The target is an Imm30 family immunity protein from Cronobacter dublinensis: MQLEVELKNNSSLNNDSNAAAFNEAVKQMVLSKDPKYAAIMLSYLNDDCEYDDVMKNIIGMAETFAVNCYIDAVVDLIDDLKDKAPDWLEIIHYRITNSKVHTEAYRQKMKALNYPANVVDYLNDFLSSNQEKNDVVRYIVKKNNS

The starting design is a 78-residue minibinder: MSKAEIMKSFLDKKEKKFFKKAVKMAKDGEFDNAAEMKRYIIDNFAAKNKVSTDAFTALMWLADYAMDNPEVTDEDFD

Predicted starting complex, target first:
Amino acid sequence: MQLEVELKNNSSLNNDSNAAAFNEAVKQMVLSKDPKYAAIMLSYLNDDCEYDDVMKNIIGMAETFAVNCYIDAVVDLIDDLKDKAPDWLEIIHYRITNSKVHTEAYRQKMKALNYPANVVDYLNDFLSSNQEKNDVVRYIVKKNNS
Amino acid sequence: MSKAEIMKSFLDKKEKKFFKKAVKMAKDGEFDNAAEMKRYIIDNFAAKNKVSTDAFTALMWLADYAMDNPEVTDEDFD
């Protein structure tokens, strides 16, 4: 059975048995090194989930993929996650902006996508609640005009 | 019992010894962030050894804990 099916089948996260099976699938996804799993596991983030340790594990495991893979996944999911997991998405961006390596990858991704409005708008919303991150966010969104 | 003590309880002697090494590296500034520490643990231990899901989750949680709390040292994992 594919790991994606195992993850989905246990994603109700309503008892200890499916939480444990969910985390086993996450572990196997990390060990596989297959970059598609970063976005797949992040897509299960939900602010309404009672098992916040599972949610923290999702973020912690997604971060272990290659830097560009993790940043691609976060940017690709930004609209979905700000609807279902705004608090977890804020934690993700706080952790990214604490890391020079992740910040640089985010900047390069923004440049490659030509500064998509939805991501710029999210980063401005993030900044409104995290004003100490002003310099880092401005660095991420600064266009190279010269 | 603190959450850190609970997580330590999932580790066997070999896992604790390796994790203690990783914490010392973190304190010496070898990791930019917790993700680098966790990747180190994955690549150099968890990919090479049979590690239960509970121990794996504990190692990853403890890596975040050690990086988030500067007062934590390798001596906390004896």

All structures and binding effects described here come from prediction rather than measurement.

The site is mostly helical, and the binder meets it chiefly with helices 3 and 4. The target offers a nonpolar patch at Val30 and Met61, along with polar and charged residues including Glu24, Lys27, Lys33, Glu63, Thr64 and Arg95. Each mutant is built on the running best, initially the starting design, and every substitution is in the binder.

The first mutant combines A35Y and F56Q. Ala35, in helix 3, rests against target Glu63, while Phe56, in helix 4, covers target Lys27, Val30 and Met61. As long as this pair is included, the binder is predicted to fall far short of the running best. It cannot be placed reliably on the target, so its contacts are unknown. Crowding by tyrosine or loss of the nonpolar ring could be responsible.

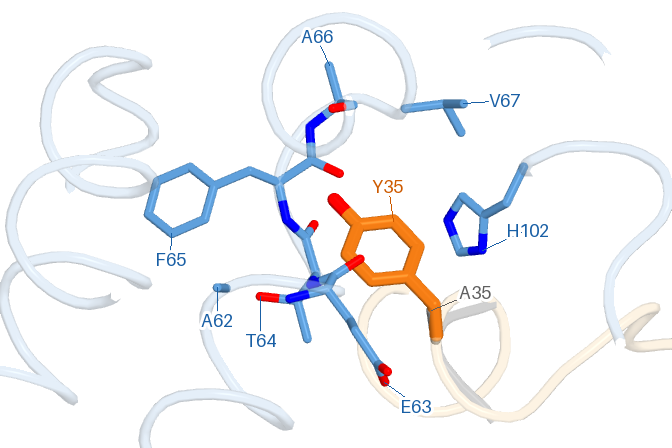
A35Y overlaid on the earlier pose near target Glu63 and Thr64, with the old side chain gray, the new one orange and target residues blue. Only one of the repeated predictions is pictured each time, with dashes for its possible hydrogen bonds; some don't hold up in repeat predictions, and the text doesn't count them.

E36N changes a helix 3 glutamate that has no stable contact with the target. The predicted outcome is a large loss of affinity. Asparagine makes no lasting contact either, so the contacts do not explain the result. One possibility is that glutamate, the better helix former, helps hold helix 3 in shape.

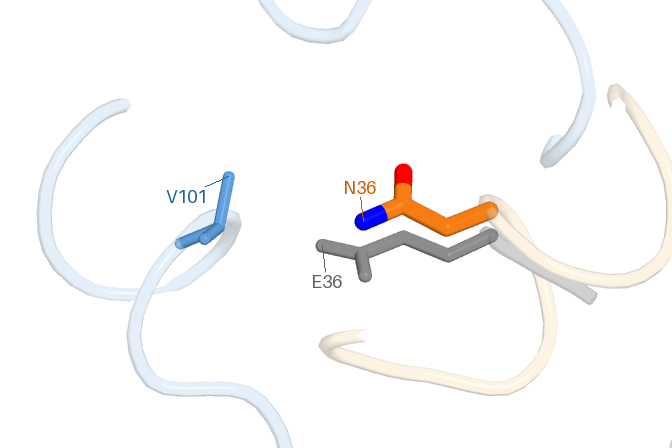
E36N, shown with target Val101.

Next come D32E and A47R. Asp32 lies in a loop without a regular target partner, and Ala47, in helix 3, only grazes target Leu31. Against the running best, predicted binding is stronger. Glu32 hydrogen bonds to target Ser99 and the Lys100 backbone and leans on Val101. Arg47 hydrogen bonds to the backbone of target Leu31 and lies along Leu31 and Lys33. Longer side chains apparently bridge gaps, though their contributions cannot be separated. Both substitutions are carried forward.

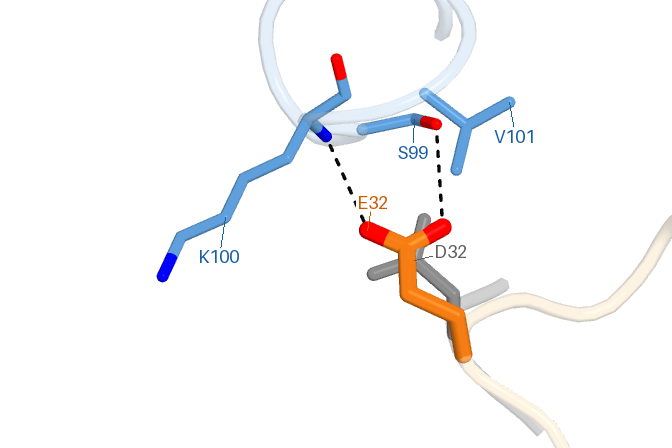
D32E beside target Ser99, Lys100 and Val101.

K3F replaces a helix 1 lysine that forms a salt bridge with target Asp53, and E36W replaces a glutamate now just brushing target Val101. The binder with both is predicted to underperform the running best by a wide margin. Trp36 reaches target Val67 and Val101, but Phe3 finds no partner. Binder Lys38 also loses its salt bridge to target Glu63, and Phe56 leaves target Val30. The new packing probably cannot repay these losses.

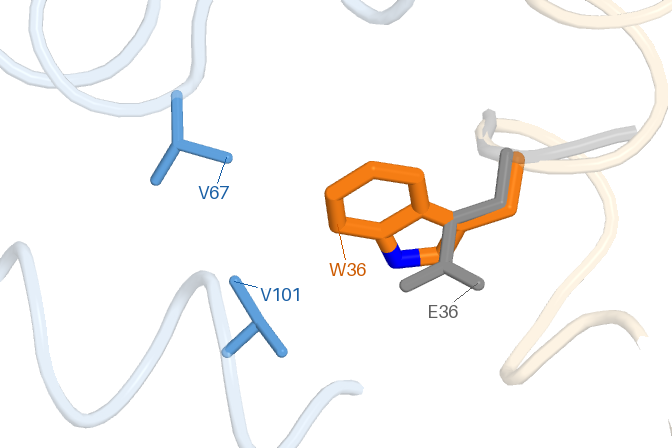
E36W with target Val67 and Val101.

R39N is paired with F56Y. Arg39, in helix 3, hydrogen bonds to the target backbone at Glu63 and Phe65 and rests on Thr64, while Phe56 occupies the nonpolar patch. With these substitutions in place, the binder fares far worse in the prediction. Asn39 bonds to the Thr64 backbone instead, and Tyr56 keeps target Lys27 and Met61 but not Val30. The Lys38 salt bridge and binder Thr53's packing against target Glu24 also disappear, suggesting a shifted fit.

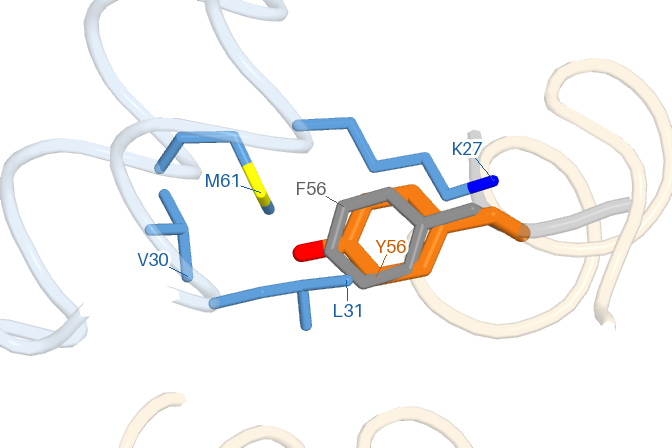
F56Y among target Lys27, Val30, Leu31 and Met61.

I42K changes the helix 3 isoleucine that sits against target Val30 and Thr64. As long as it carries this substitution, the binder is expected to trail the running best by far. No dependable bound arrangement emerges. The likely reason is the cost of burying a charge where a branched hydrocarbon had fitted.

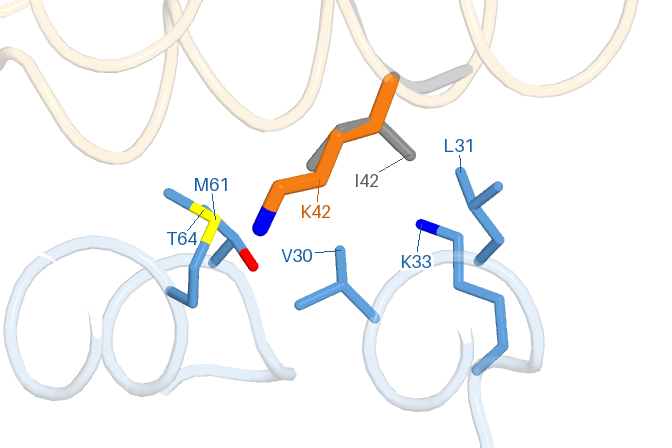
I42K overlaid on the earlier pose, near target Val30 and Thr64.

Consider A46G with D64Y. Ala46, in helix 3, lightly touches target Leu31, and Asp64, in helix 4, forms a salt bridge with target Arg95. The computed outcome is a large drop in affinity, with no trustworthy model of the complex. Glycine may loosen the helix, and tyrosine cannot supply the negative charge. Either could matter.

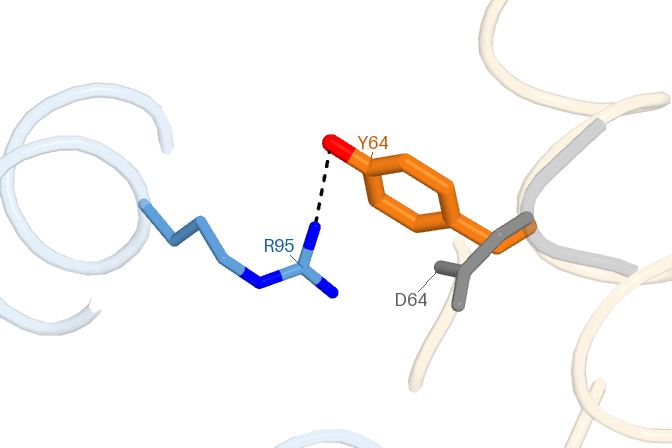
D64Y, shown with target Arg95.

R39H and R47D replace two helix 3 arginines that bond to the target backbone, the first at Glu63 and Phe65 and the second at Leu31. Compared with the running best, modelled binding is far weaker. His39 bonds to the target's Thr64 backbone and touches Thr64 and Phe65. Asp47 pairs with target Lys33, and binder Asp68 with target Arg95. However, binder Ala35 and Ile42 lose packing, and binder Lys3 approaches the like charge of target Lys56. New salt bridges apparently do not offset a disturbed fit.

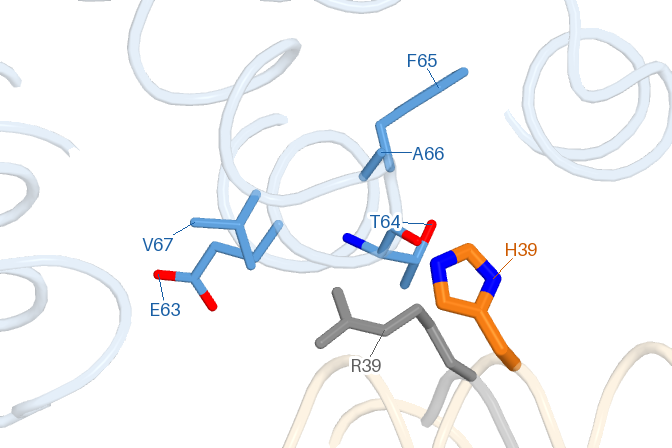
R39H beside target Glu63, Thr64 and Phe65.

N33D alters a loop asparagine that hydrogen bonds to target Ser99. Its companion, K38R, alters the helix 3 lysine that pairs with target Glu63 and rests on Thr64, close to Arg95. The binder with both is predicted to underperform the running best. Arg38 keeps those contacts and adds a bond to the backbone of target Gly60, while Asp33 hardly reaches Ser99. The lost hydrogen bond, or a bulkier cation near Arg95, may outweigh the addition.

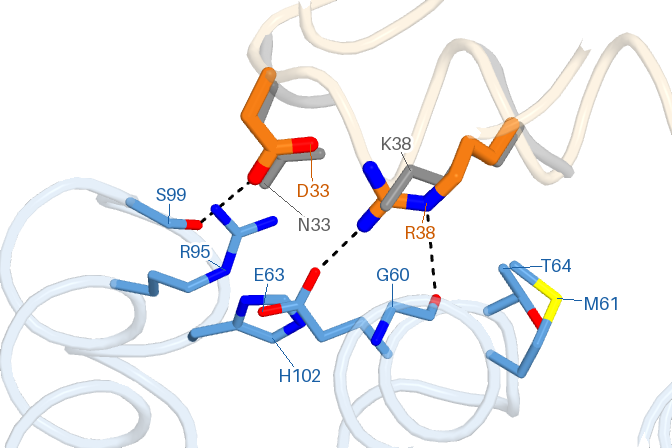
K38R and N33D with target Gly60, Glu63, Thr64, Arg95 and Ser99.

I42V and D64S change the isoleucine on target Val30 and Thr64 and the aspartate paired with target Arg95. With both in place, the binder falls below the running best in predicted affinity. Val42 retains only Val30, Ser64 has no stable partner, and the Lys38 salt bridge is lost. Valine may be too short to span both residues, but the missing charge at position 64 is an equally plausible cause.

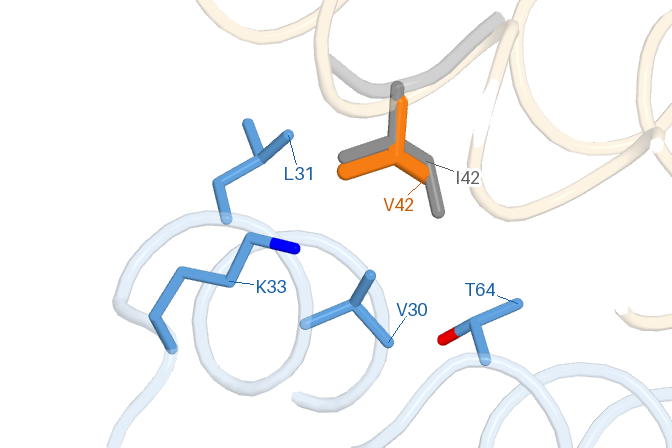
I42V near target Val30 and Thr64.

D28K reverses a charge in helix 2 that has no steady target partner, while K38R again replaces the lysine paired with target Glu63. As long as both are present, the binder is predicted to bind far more weakly. Lys28 stays unengaged, and Arg38 contacts target Gly60, Glu63 and Thr64. In helix 4, Thr53 and Phe56 lose some packing and Asp64 loses its salt bridge. Arginine may shift the binder, although neither K38R mutant tests it alone.

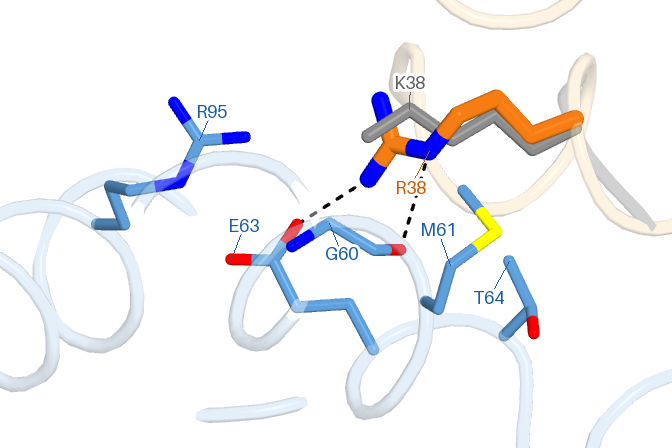
K38R among target Gly60, Glu63, Thr64 and Arg95.

A34G and R47K both fall in helix 3. Ala34 skims target Arg95, and Arg47 bonds to the backbone of target Leu31 while lying against Leu31 and Lys33. The predicted outcome is a gain of affinity. Gly34 has no stable contact and Lys47 keeps only the backbone bond, but Phe56 now reaches target Leu31 and binder Asp68 pairs with target Arg95. Smaller side chains may let the binder settle more favorably. Both substitutions join the running best.

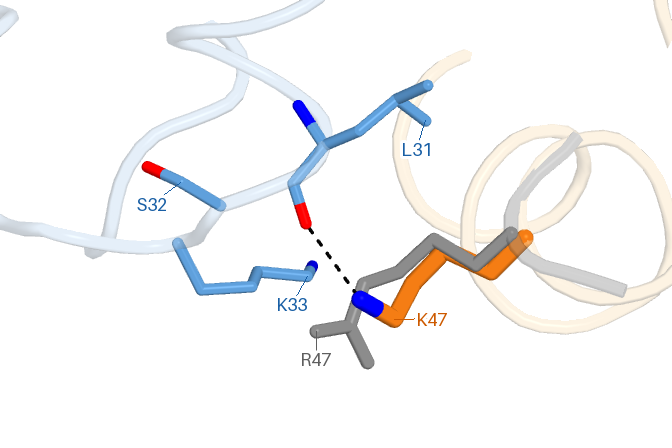
R47K beside target Leu31, Ser32 and Lys33.

F56Q and D64Y now appear together. Phe56 touches target Lys27, Val30, Leu31 and Met61, while Asp64 pairs with target Arg95 near the like charge of Glu63. Relative to the running best, computed binding is far weaker, and the binder's placement is uncertain. Any relief of charge repulsion is probably small beside the removal of both a ring and a salt bridge from helix 4.

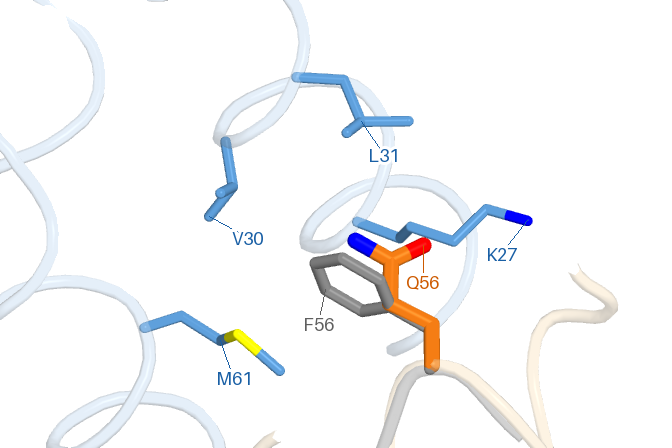
F56Q overlaid on the earlier pose, with target Lys27, Val30, Leu31 and Met61.

E32W and F56W introduce two tryptophans. Glu32 hydrogen bonds to target Ser99 and the Lys100 backbone and touches Val101, and Phe56 covers the nonpolar patch. The binder with this pair is predicted to lag far behind the running best. Trp56 touches the same four residues as phenylalanine, but Trp32 keeps only Val101, and binder Lys3, Arg39 and Lys47 each lose a contact. Missing hydrogen bonds and displacement by larger rings are both plausible causes.

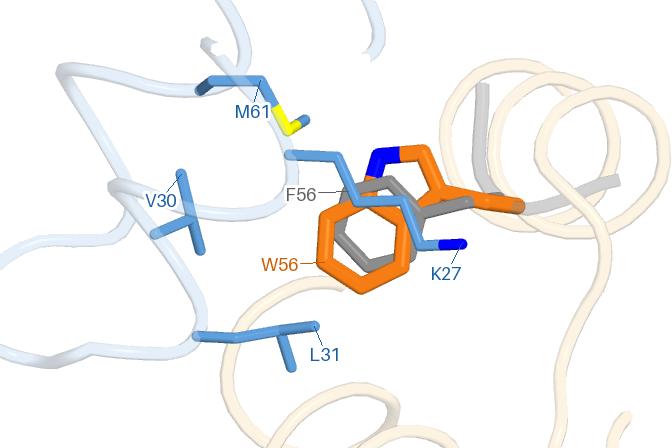
F56W against target Lys27, Val30, Leu31 and Met61.

K47Y replaces the lysine that hydrogen bonds to the backbone of target Leu31. With tyrosine in place, the binder performs far below the running best in the prediction. The ring lies against target Leu31 and Lys33 without making that bond. Binder Glu32 gains packing on target Lys100, but Arg39 and Phe56 lose some of theirs, and the Asp68 salt bridge goes. Position 47 seems to suit a flexible, positively charged donor that can reach a backbone carbonyl.

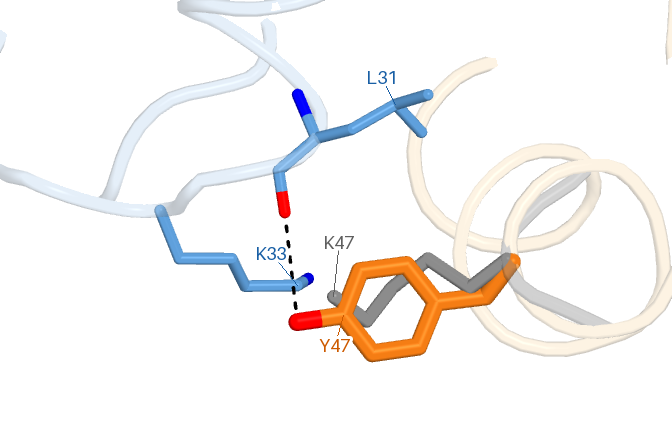
K47Y beside target Leu31 and Lys33.

K38S accompanies F56E. Lys38 engages target Gly60, Glu63 and Thr64, and Phe56 sits over Val30, Met61 and their neighbors. As long as these substitutions are included, predicted affinity is far below that of the running best. No convincing complex is obtained. Serine cannot form the salt bridge, and glutamate would bring a charge onto nonpolar surface, so both may contribute.

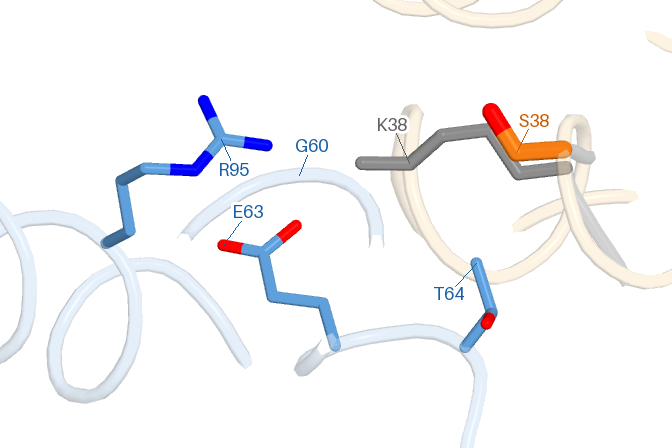
K38S overlaid on the earlier pose, near target Gly60, Glu63, Thr64 and Arg95.

F56Y adds a hydroxyl to the ring on the nonpolar patch, and D64N turns the carboxylate paired with target Arg95 into an amide. The predicted outcome is a large loss of affinity. The binding geometry is too uncertain to assign contacts. Since both shapes are nearly preserved, added polarity at position 56 or lost charge at position 64 is a reasonable suspect.

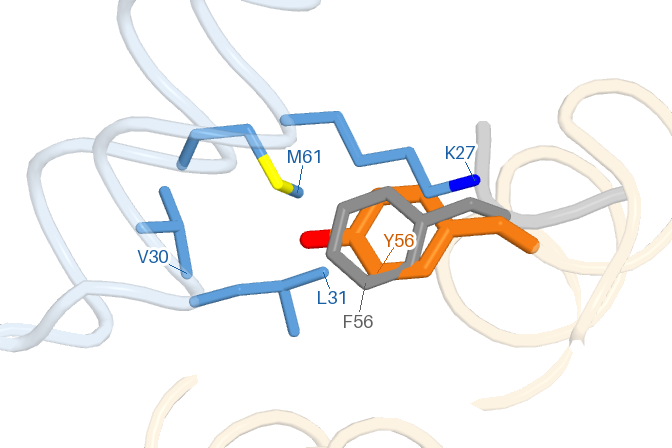
F56Y with target Lys27, Val30, Leu31 and Met61.

T57F changes a helix 4 threonine that makes only glancing contact with target Asn57 and Met61. Against the running best, predicted binding is stronger. Phe57 nestles among target Asn23, Val26, Lys27, Asn57 and Met61. Binder Thr53 gains a hydrogen bond to target Lys27, and Lys47 meets target Lys33. Meanwhile Phe56 gives up target Val30 and Leu31, and Arg39 no longer packs against target Thr64. The new ring probably fills underused space well enough to outweigh these losses, and it is kept.

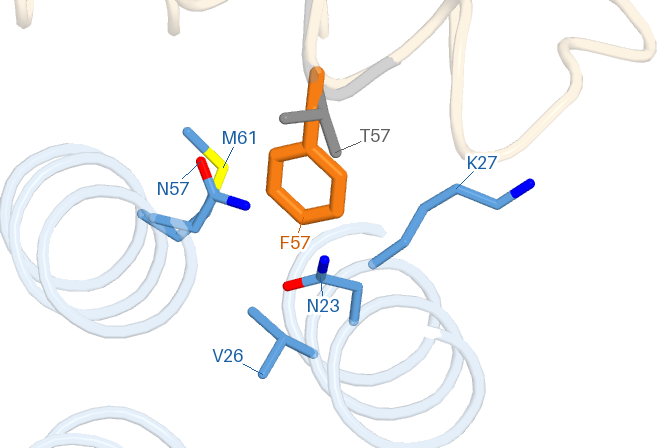
T57F among target Asn23, Val26, Lys27, Asn57 and Met61.

The overall best design therefore carries D32E, A34G, A47K (by way of arginine) and T57F. It is predicted to bind far better than the start, and its interface is modelled with confidence.

Its sequence is: MSKAEIMKSFLDKKEKKFFKKAVKMAKDGEFENGAEMKRYIIDNFAKKNKVSTDAFFALMWLADYAMDNPEVTDEDFD

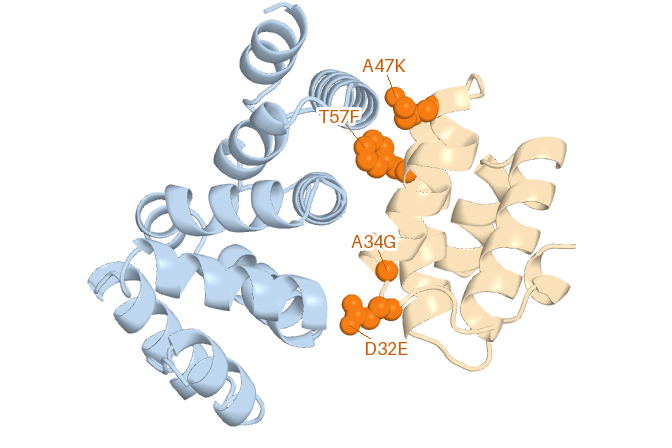
The whole final complex, with the target pale blue, the binder pale orange and side chains that differ from the start as orange spheres.

Against this target, the predictions favor a nonpolar center built from binder Ile42, Phe56, Phe57 and Met60, covering the target around Val26, Val30 and Met61. Single substitutions support an aromatic ring at 57 and argue against lysine at 42. Every mutant replacing Phe56 fares far worse, even with tyrosine or tryptophan, though each also carries a second change.

Around that center, the favored design pairs binder Lys38 with target Glu63, Asp64 with target Arg95, and the untested Asp43 with target Lys33. Long side chains at binder Glu32, Arg39 and Lys47 reach the target backbone, while Asn33 and Thr53 add further hydrogen bonds. The predictions disfavor charge on the nonpolar patch and trading these polar contacts for bulky rings. They also favor keeping lysine at 38 and glutamate at 36, the latter despite its having almost no contact with the target.